The target was a DUF4369 domain-containing protein from Flavobacteriaceae, and its partner was a 92-residue minibinder.

Target sequence: MKFLIILFLIHSCANTKNQKDEKEEPAKIVFLTYSIQKNPETQITFLKQKLVVGKIKGYANNDKFQSEGDLECTFLDAKKNVLQVVNIENPLRKIVEYVNDSDNLEKRIIELDSTQFIIRAPYIENTKYLEISEFSKDKQTKKLLTTKL

Starting binder: DKVYQELLQEYKALANAMQNGGNLDEELDFEDKELQKLYEEARKYMRKFKRLVKKYERTKSKRRKRRIERQMRKVLKELRKVLTKYLRRFNQ

Predicted structure:
Amino acid sequence: MKFLIILFLIHSCANTKNQKDEKEEPAKIVFLTYSIQKNPETQITFLKQKLVVGKIKGYANNDKFQSEGDLECTFLDAKKNVLQVVNIENPLRKIVEYVNDSDNLEKRIIELDSTQFIIRAPYIENTKYLEISEFSKDKQTKKLLTTKL
Amino acid sequence: DKVYQELLQEYKALANAMQNGGNLDEELDFEDKELQKLYEEARKYMRKFKRLVKKYERTKSKRRKRRIERQMRKVLKELRKVLTKYLRRFNQ
């Protein structure tokens, strides 16, 4: 059973005409797009950064998504101090429900070989790096990629 | 039954597309007023769909369930239209 590409939601994001004003601008939201592939080891590739003027209402980044395969995304300043952490549910695992040949409802976990995902967070002006790590079964993390922003 | 599961899968795909990452419970407040209008309209259809899911799950009549499925399909059609406009504006 193959997955189609759930979608290219951020395909061809051409915001080079977006005017960035200086430090007195209103709050911004950052969207960081990555691709992820497992074959057999996990590889993550940075695709793009997009900034939009706006706020995330009720933003709270708590202790969710710490299961095996979930991603820990750590925003760092130039001195590698942690600015914020955003956890992402495993982008390669989907839960799908279907009706089997006996007309009974079943749930299936579908493992994807590759997909894209987005890290969304309030933009912190002095952010310099984003570190992505993967949780293991024992809740330890393994660093997969550091992106210089 | 099969229809219902297909509708749920389509809804989840559209909802994820609209969020552009992050938690679905978080609400975005864009400075771009047209983008904000489209975003709010999309969220309205998402809430309507979720109400139909609850109604479907507590309904026992097979005929009434099929009626709810038709309503769910109509809501997804409208959500898809709004989402297309939203993503076009978002990606400008």

The site lay mostly on the target's β-strands. A short binder strand and the loop after it paired, backbone to backbone, with target Val53, Lys55 and Lys57. Nearby, the target offered hydrophobic Phe31, Val52 and Ile56 for packing, while its Arg120 made hydrogen bonds and a salt bridge with a binder loop.

All structures and outcomes here were computed, not measured in a laboratory. Each mutant was made from the best design so far, which we'll call the parent, and compared with it.

## Mutant 1: Gln9→Leu

We begin in the binder's first helix, where Gln9→Leu was predicted to improve binding. The glutamine had only grazed target Val96, whereas leucine packed against both Val96 and Ile110. Binder Gln5 and Leu8 also settled onto target Tyr98, and binder Lys12 hydrogen-bonded to the backbone of target Ile95. A nonpolar side chain probably suited this greasy patch better than an amide. This mutant became the parent.

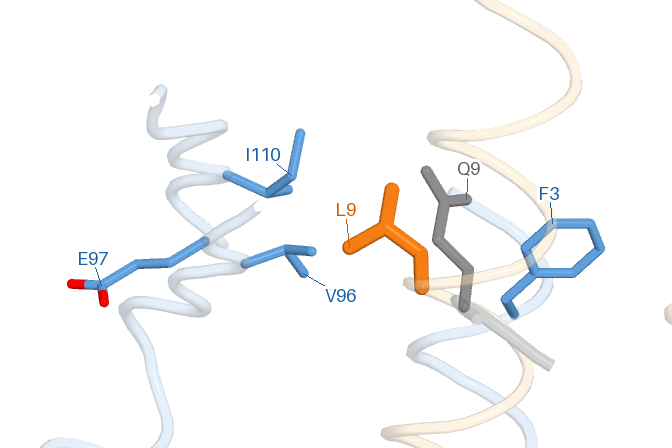
Gln9→Leu near target Val96 and Ile110, with the old side chain in gray, the new one in orange and target residues in blue. Only one of the repeated predictions is pictured each time, with dashes for its possible hydrogen bonds; a bond that most other predictions lack is treated as absent in the text.

## Mutant 2: Gln19→Leu and Phe90→Trp

With Gln19→Leu and Phe90→Trp, predicted affinity fell, and the pair was dropped. Binder loop residue 19 kept its backbone hydrogen bond to target Arg120. In the third helix, tryptophan touched target Phe31, Lys50 and Val52, just as phenylalanine had. The larger ring may have fitted less comfortably, but the contacts did not explain the loss.

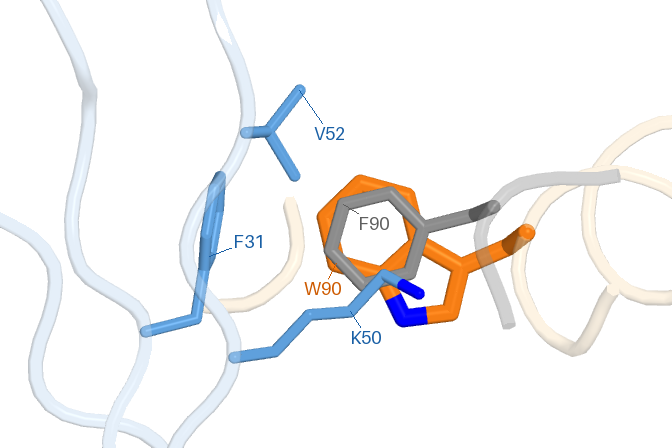
Phe90→Trp beside target Phe31, Lys50 and Val52.

## Mutant 3: Lys12→Phe

Lys12→Phe, in the first helix, was predicted to be harmless. It exchanged a hydrogen bond to the backbone of target Ile95 for packing against target Lys94, Val96 and Ile110. The binder shifted, its helix losing contacts with target Tyr98 and gaining others with Arg108 and Leu112. Gains and losses apparently balanced, and the parent stayed.

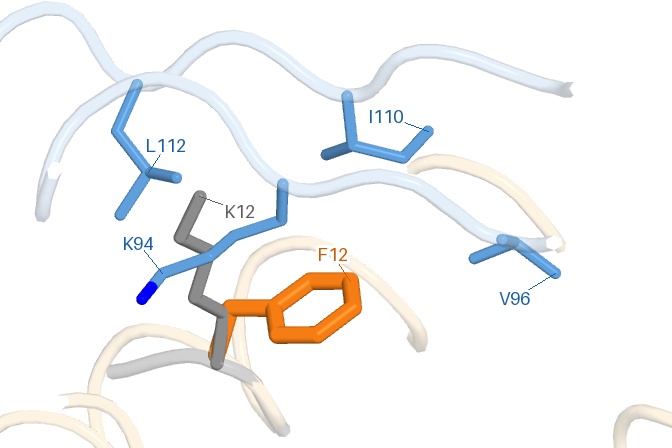
Lys12→Phe near target Lys94, Val96 and Ile110, with the old binder overlaid on the new pose.

## Mutant 4: Glu26→Gln

The loop mutation Glu26→Gln was predicted to impair binding and was not kept. Glutamine still rested against target Ile56 and Tyr59, but the salt bridge to target Arg120 became a hydrogen bond, and binder Gln19 lost its backbone bond to that arginine. In this parent, the charge may have helped hold the loop in place.

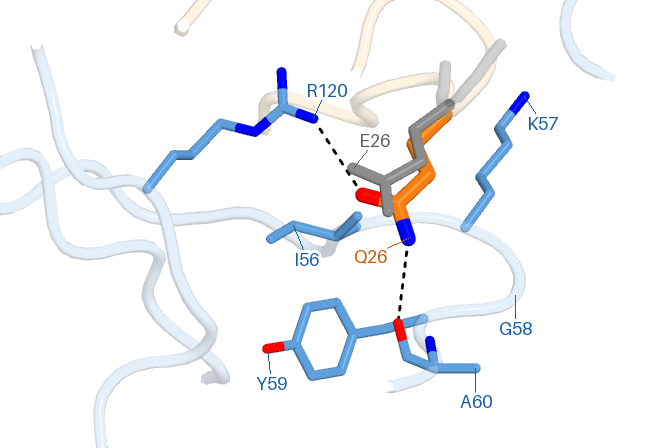
Glu26→Gln among target Ile56, Tyr59 and Arg120.

## Mutant 5: Asn16→Tyr and Leu28→Tyr

Asn16→Tyr and Leu28→Tyr together made the modelled interaction much weaker. Binder helix position 16, previously without a stable partner, reached target Gln116. On the binder's strand, position 28 kept target Ile56 but traded Arg120 for Ile29 and Phe31. The binder moved, and its first helix lost packing against target Val96 and Tyr98. Accommodating the rings may have cost more than they contributed, though neither could be blamed alone. Both were discarded.

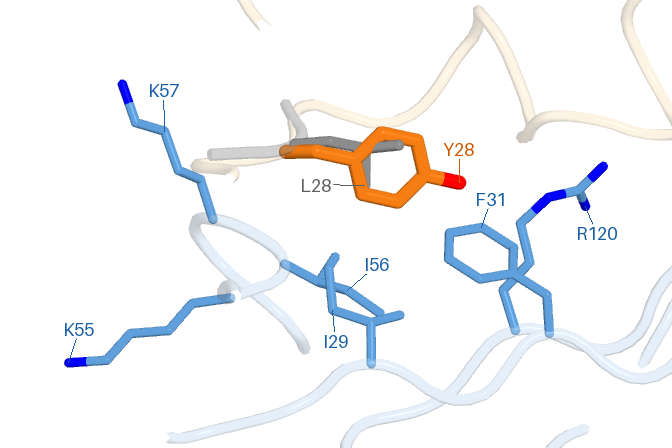
Leu28→Tyr among target Ile29, Phe31, Ile56 and Arg120.

## Mutant 6: Lys60→Gln and Phe90→Tyr

Combining Lys60→Gln with Phe90→Tyr was predicted to be harmful, so the parent stood. Binder loop position 60 had no lasting contact either way, and tyrosine preserved the contacts with target Phe31, Lys50 and Val52. A hydroxyl might have been unwelcome on that largely nonpolar surface, but no lost contact accounted for the result.

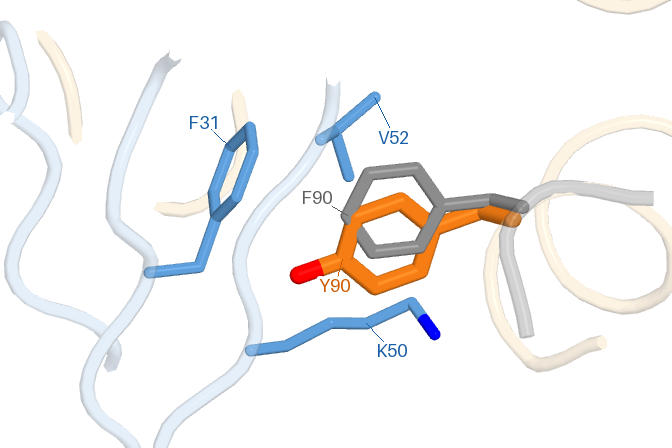
Phe90→Tyr beside target Phe31, Lys50 and Val52.

## Mutant 7: Gln5→Asn and Asp29→Glu

Gln5→Asn with Asp29→Glu left predicted affinity about level. In the first helix, asparagine swapped a hydrogen bond to target Tyr98 for one to the backbone of Val99. On the strand, the longer glutamate kept the backbone pairing and added a salt bridge to target Lys57. Packing lost elsewhere, including binder Leu8 against target Tyr98, may have offset this. Neither mutation was retained.

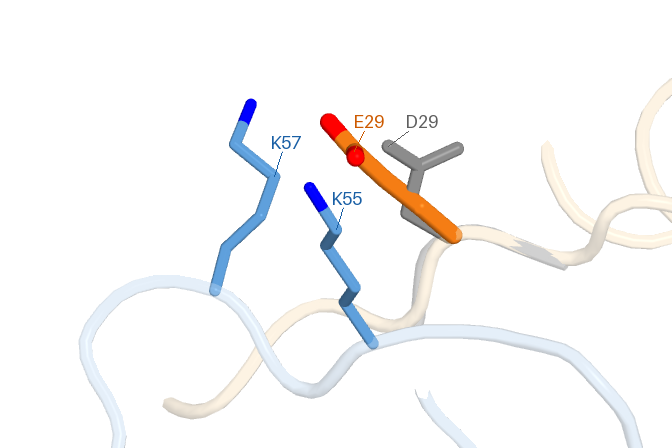
Asp29→Glu beside target Lys55 and Lys57.

## Mutant 8: Glu10→Val and Asn16→Trp

Two first-helix mutations, Glu10→Val and Asn16→Trp, were predicted to be harmless together. Binder position 10 stayed out of the interface, while the tryptophan found target Lys94 to lean on. An extra contact thus brought no evident benefit, and the parent was unchanged.

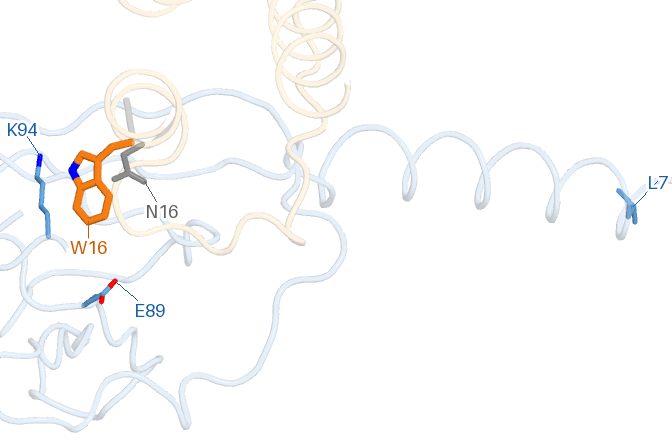
Asn16→Trp near target Glu89 and Lys94.

## Mutant 9: Lys54→Gln and Phe90→Leu

The modelled interaction got stronger with Lys54→Gln and Phe90→Leu, and both were carried forward. Position 54, in the binder's second helix, had no consistent partner before or after. Leucine held on to target Phe31 and Val52 but released Lys50. The binder repositioned, so that its Tyr4, Leu8 and Leu9 met target Arg108, Ile110 and Leu112, respectively, at the expense of some packing against Val96 and Tyr98. Perhaps the smaller side chain allowed a better seating, although the two mutations were never separated.

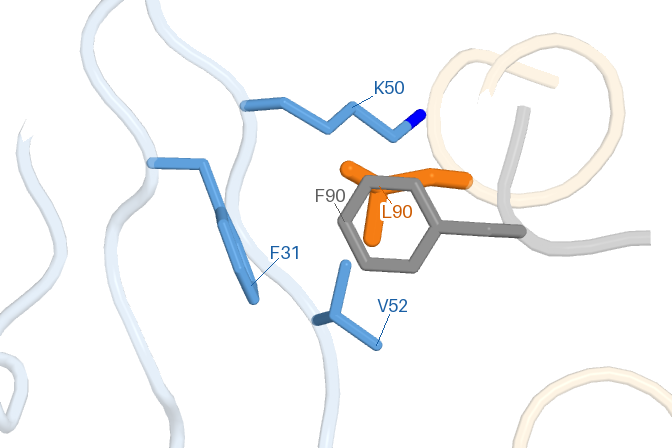
Phe90→Leu near target Phe31, Lys50 and Val52.

## Mutant 10: Ala17→Leu

Ala17→Leu, late in the first helix, scarcely changed predicted affinity and was set aside. Alanine had brushed target Gln116 and Ile118. Leucine packed more fully against Gln116, but binder Gln19 lost its packing with Ile118, which suggested an even trade.

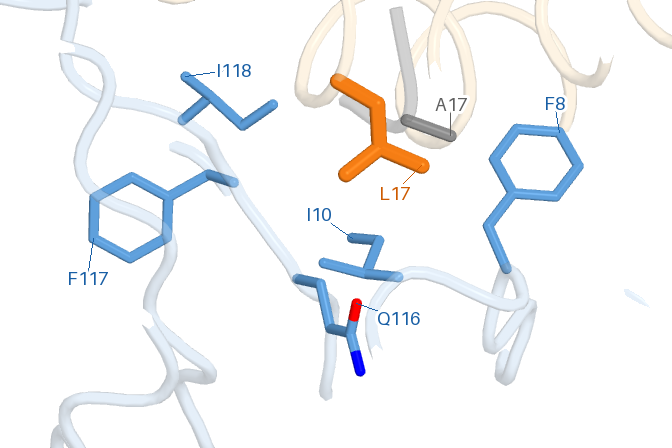
Ala17→Leu near target Gln116, Phe117 and Ile118.

## Mutant 11: Gln92→Arg

At the binder's C-terminus, Gln92→Arg was predicted to be harmless. Both residues hydrogen-bonded to target Lys50 through their own backbone, which probably made the side chain unimportant. The parent kept its glutamine.

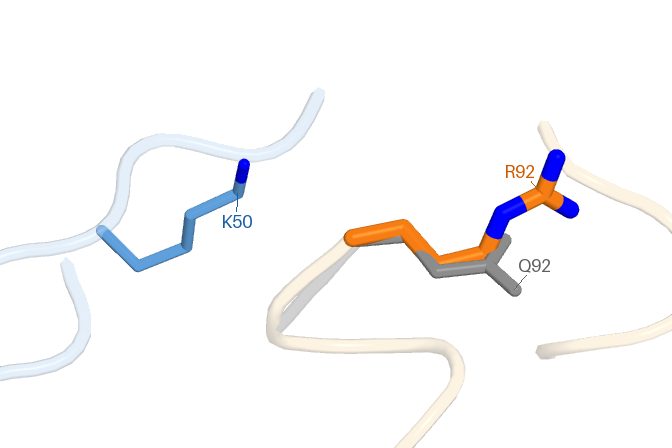
Gln92→Arg beside target Lys50.

## Mutant 12: Tyr4→Asp and Asn20→Leu

Predicted affinity fell sharply with Tyr4→Asp and Asn20→Leu. In the first helix, Tyr4 had lain against target Arg108. In the following loop, Asn20 had packed against target Ile88 and Arg120 and hydrogen-bonded to the backbones of Ile118 and Arg120. Neither replacement held a stable contact, and binder Glu57 lost its salt bridge to target Arg108. Leucine's side chain cannot form hydrogen bonds, which may have unseated the loop, but either mutation could have done the damage. Both were rejected.

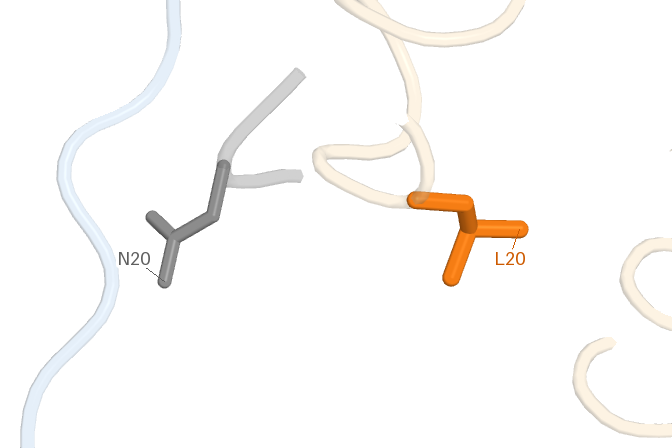
Asn20→Leu, with the old binder overlaid on the new pose and no target residue near enough to draw.

## Mutant 13: Gly21→Tyr and Lys60→Arg

The loop mutations Gly21→Tyr and Lys60→Arg were predicted to impair binding severely and were also rejected. Glycine had skimmed target Glu89, and the new tyrosine and arginine only skimmed target Ile118 and Asp103, respectively. Meanwhile the binder shifted, and its first helix lost packing against target Arg108, Ile110 and Leu112. One possible reading was that the loop needed glycine's small size or backbone freedom, though the arginine could have contributed.

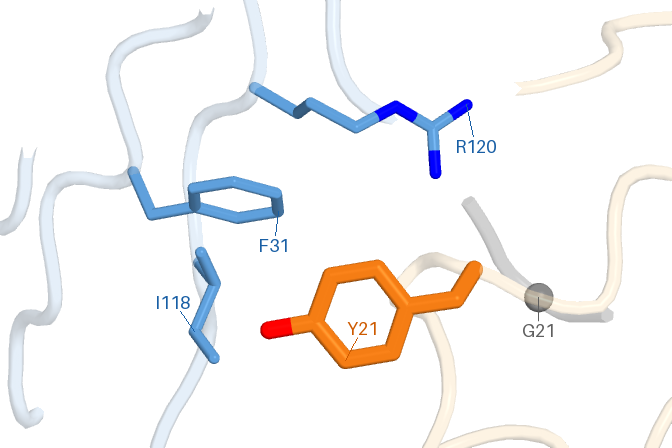
Gly21→Tyr near target Phe31, Ile118 and Arg120, with the old binder overlaid on the new pose.

## Mutant 14: Lys12→Phe and Asp29→Glu

Lys12→Phe and Asp29→Glu reappeared as a pair, and the modelled interaction stayed about as strong. By now, binder Lys12 had a salt bridge to target Glu89 and hydrogen bonds to the backbones of Asn90 and Arg93. Phenylalanine gave these up and packed against target Lys94, Val96 and Ile110, while the glutamate formed salt bridges with target Lys55 and Lys57. The new contacts seemed only to compensate for the old, and the parent remained.

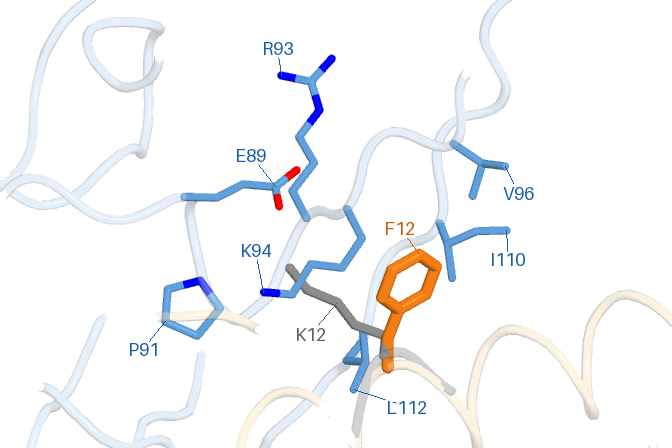
Lys12→Phe among target Glu89, Arg93, Lys94, Val96 and Ile110.

## Mutant 15: Leu9→Lys and Gln19→Gly

Predicted affinity rose with Leu9→Lys and Gln19→Gly, giving a new parent. Lysine packed against target Ile110 and Leu112 as leucine had, presumably through the hydrocarbon part of its side chain. Glycine surrendered most of the packing against target Ile118 and Arg120, yet the backbones of binder Met18 and Asn23 gained hydrogen bonds to Arg120. A more flexible loop may have closed better around that arginine, but the credit belonged to the pair.

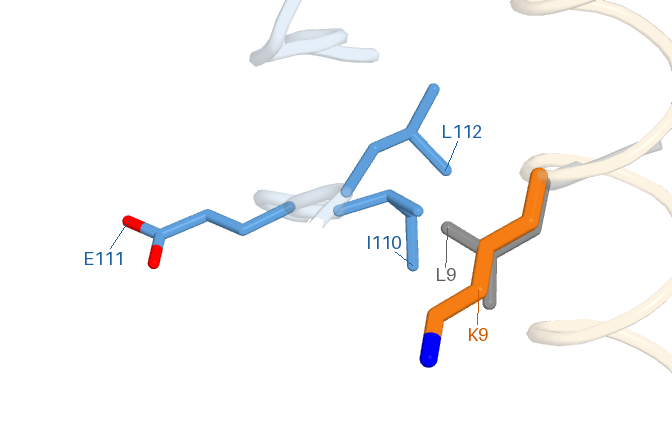
Leu9→Lys beside target Ile110, Glu111 and Leu112.

## Mutant 16: Leu8→Tyr and Glu26→Ile

Leu8→Tyr with Glu26→Ile was predicted to be harmless but was not adopted. In the first helix, tyrosine kept target Val96 and Ile110 and added Lys94. Isoleucine lay against target Tyr59 and Ala60, giving up Ile56 and the salt bridge to Arg120. Recall that removing this charge had been predicted to hurt in an earlier parent. Either the bridge mattered less here or the new packing made up for it.

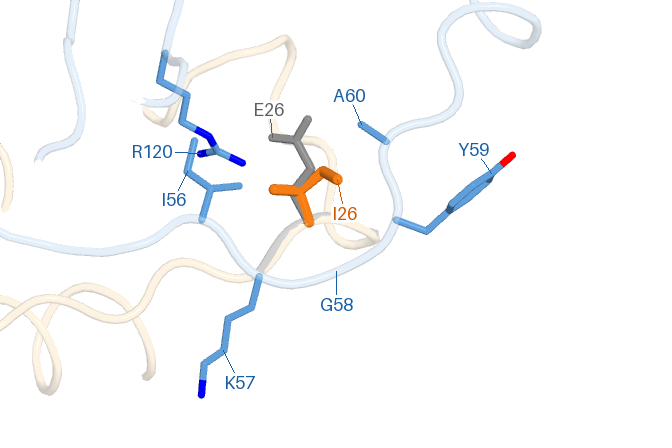
Glu26→Ile among target Ile56, Tyr59, Ala60 and Arg120.

## Mutant 17: Asn91→Asp and Gln92→Tyr

Asn91→Asp and Gln92→Tyr made little difference to predicted affinity, and neither was kept. Where asparagine had been in faint contact with target Lys48 and Lys50, aspartate formed a salt bridge to Lys48. Tyrosine preserved the backbone hydrogen bond to target Lys50. At the binder's tip, the new charge pair may have been too exposed to water to add much.

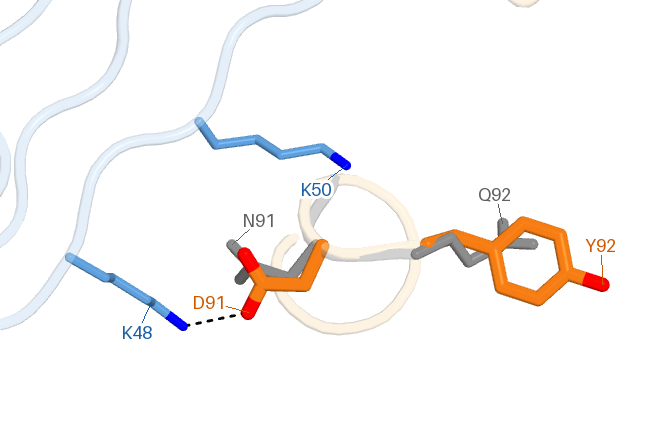
Asn91→Asp and Gln92→Tyr beside target Lys48 and Lys50.

## Mutant 18: Glu26→Asp and Asn91→Arg

With Glu26→Asp and Asn91→Arg, the modelled interaction held roughly steady, and the parent stayed. The shorter acid retained target Ile56 and the salt bridge to Arg120, though binder Met18 lost its bond to that arginine. Binder Arg91 put a positive charge near target Lys48 without an evident penalty, again suggesting that charge counted for little there.

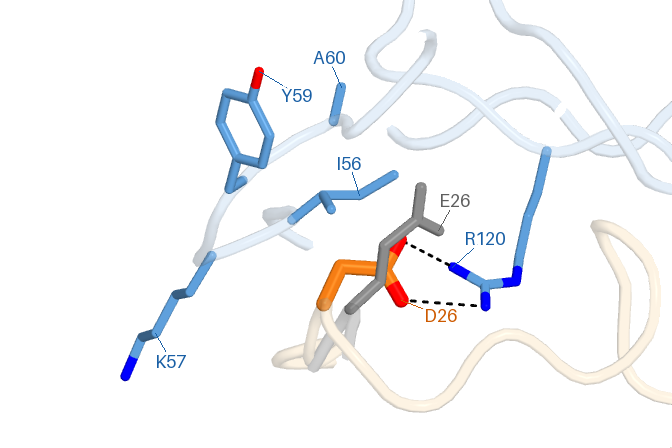
Glu26→Asp among target Ile56, Ala60 and Arg120.

## The best design and its lessons

The best design overall was mutant 15, with a predicted affinity far above that of the starting binder. It differed from the start by Gln9→Lys, Gln19→Gly, Lys54→Gln and Phe90→Leu, and its interface was modelled with confidence.

Final binder: DKVYQELLKEYKALANAMGNGGNLDEELDFEDKELQKLYEEARKYMRKFKRLVQKYERTKSKRRKRRIERQMRKVLKELRKVLTKYLRRLNQ

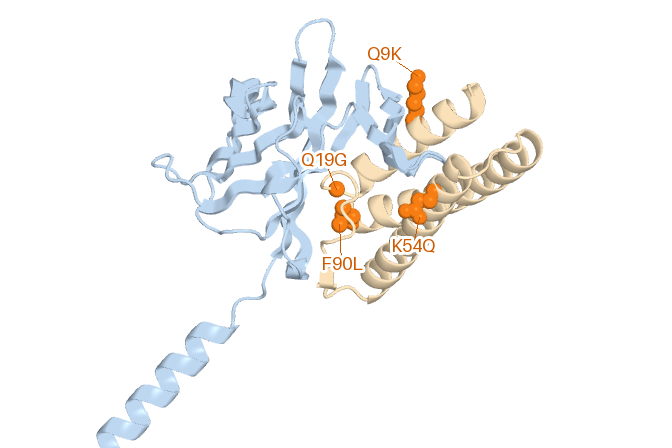
The whole final complex, with the target in pale blue, the binder in pale orange and side chains that differ from the start as orange spheres.

So what did this target want? First, the predictions favored a binder that paired its backbone at positions 27, 29 and 31 with the target's strand, while its Leu28, Phe30 and Leu90 covered the hydrophobic patch around target Phe31. At binder position 90, leucine fared better than aromatic rings, although always alongside another mutation.

Second, they favored a first helix lying across target Val96, Ile110 and Leu112. Binder position 9 was served by a side chain with a nonpolar stretch, whether leucine or lysine, and position 12 accepted either lysine's polar bonds or phenylalanine's packing.

Third, they favored a loop able to hydrogen-bond with target Ile118 and Arg120, with binder Asn20 flanked by glycines. An acid at binder position 26 suited Arg120, though it was not always essential.

Added salt bridges from binder positions 29 and 91 brought no clear predicted gain. The predictions favored avoiding glutamine at binder position 26 and tryptophan or tyrosine at 90. Above all, they favored avoiding the three paired changes with the largest losses: tyrosines at both 16 and 28, replacement of binder Tyr4 and Asn20, and a bulky residue at 21 alongside arginine at 60.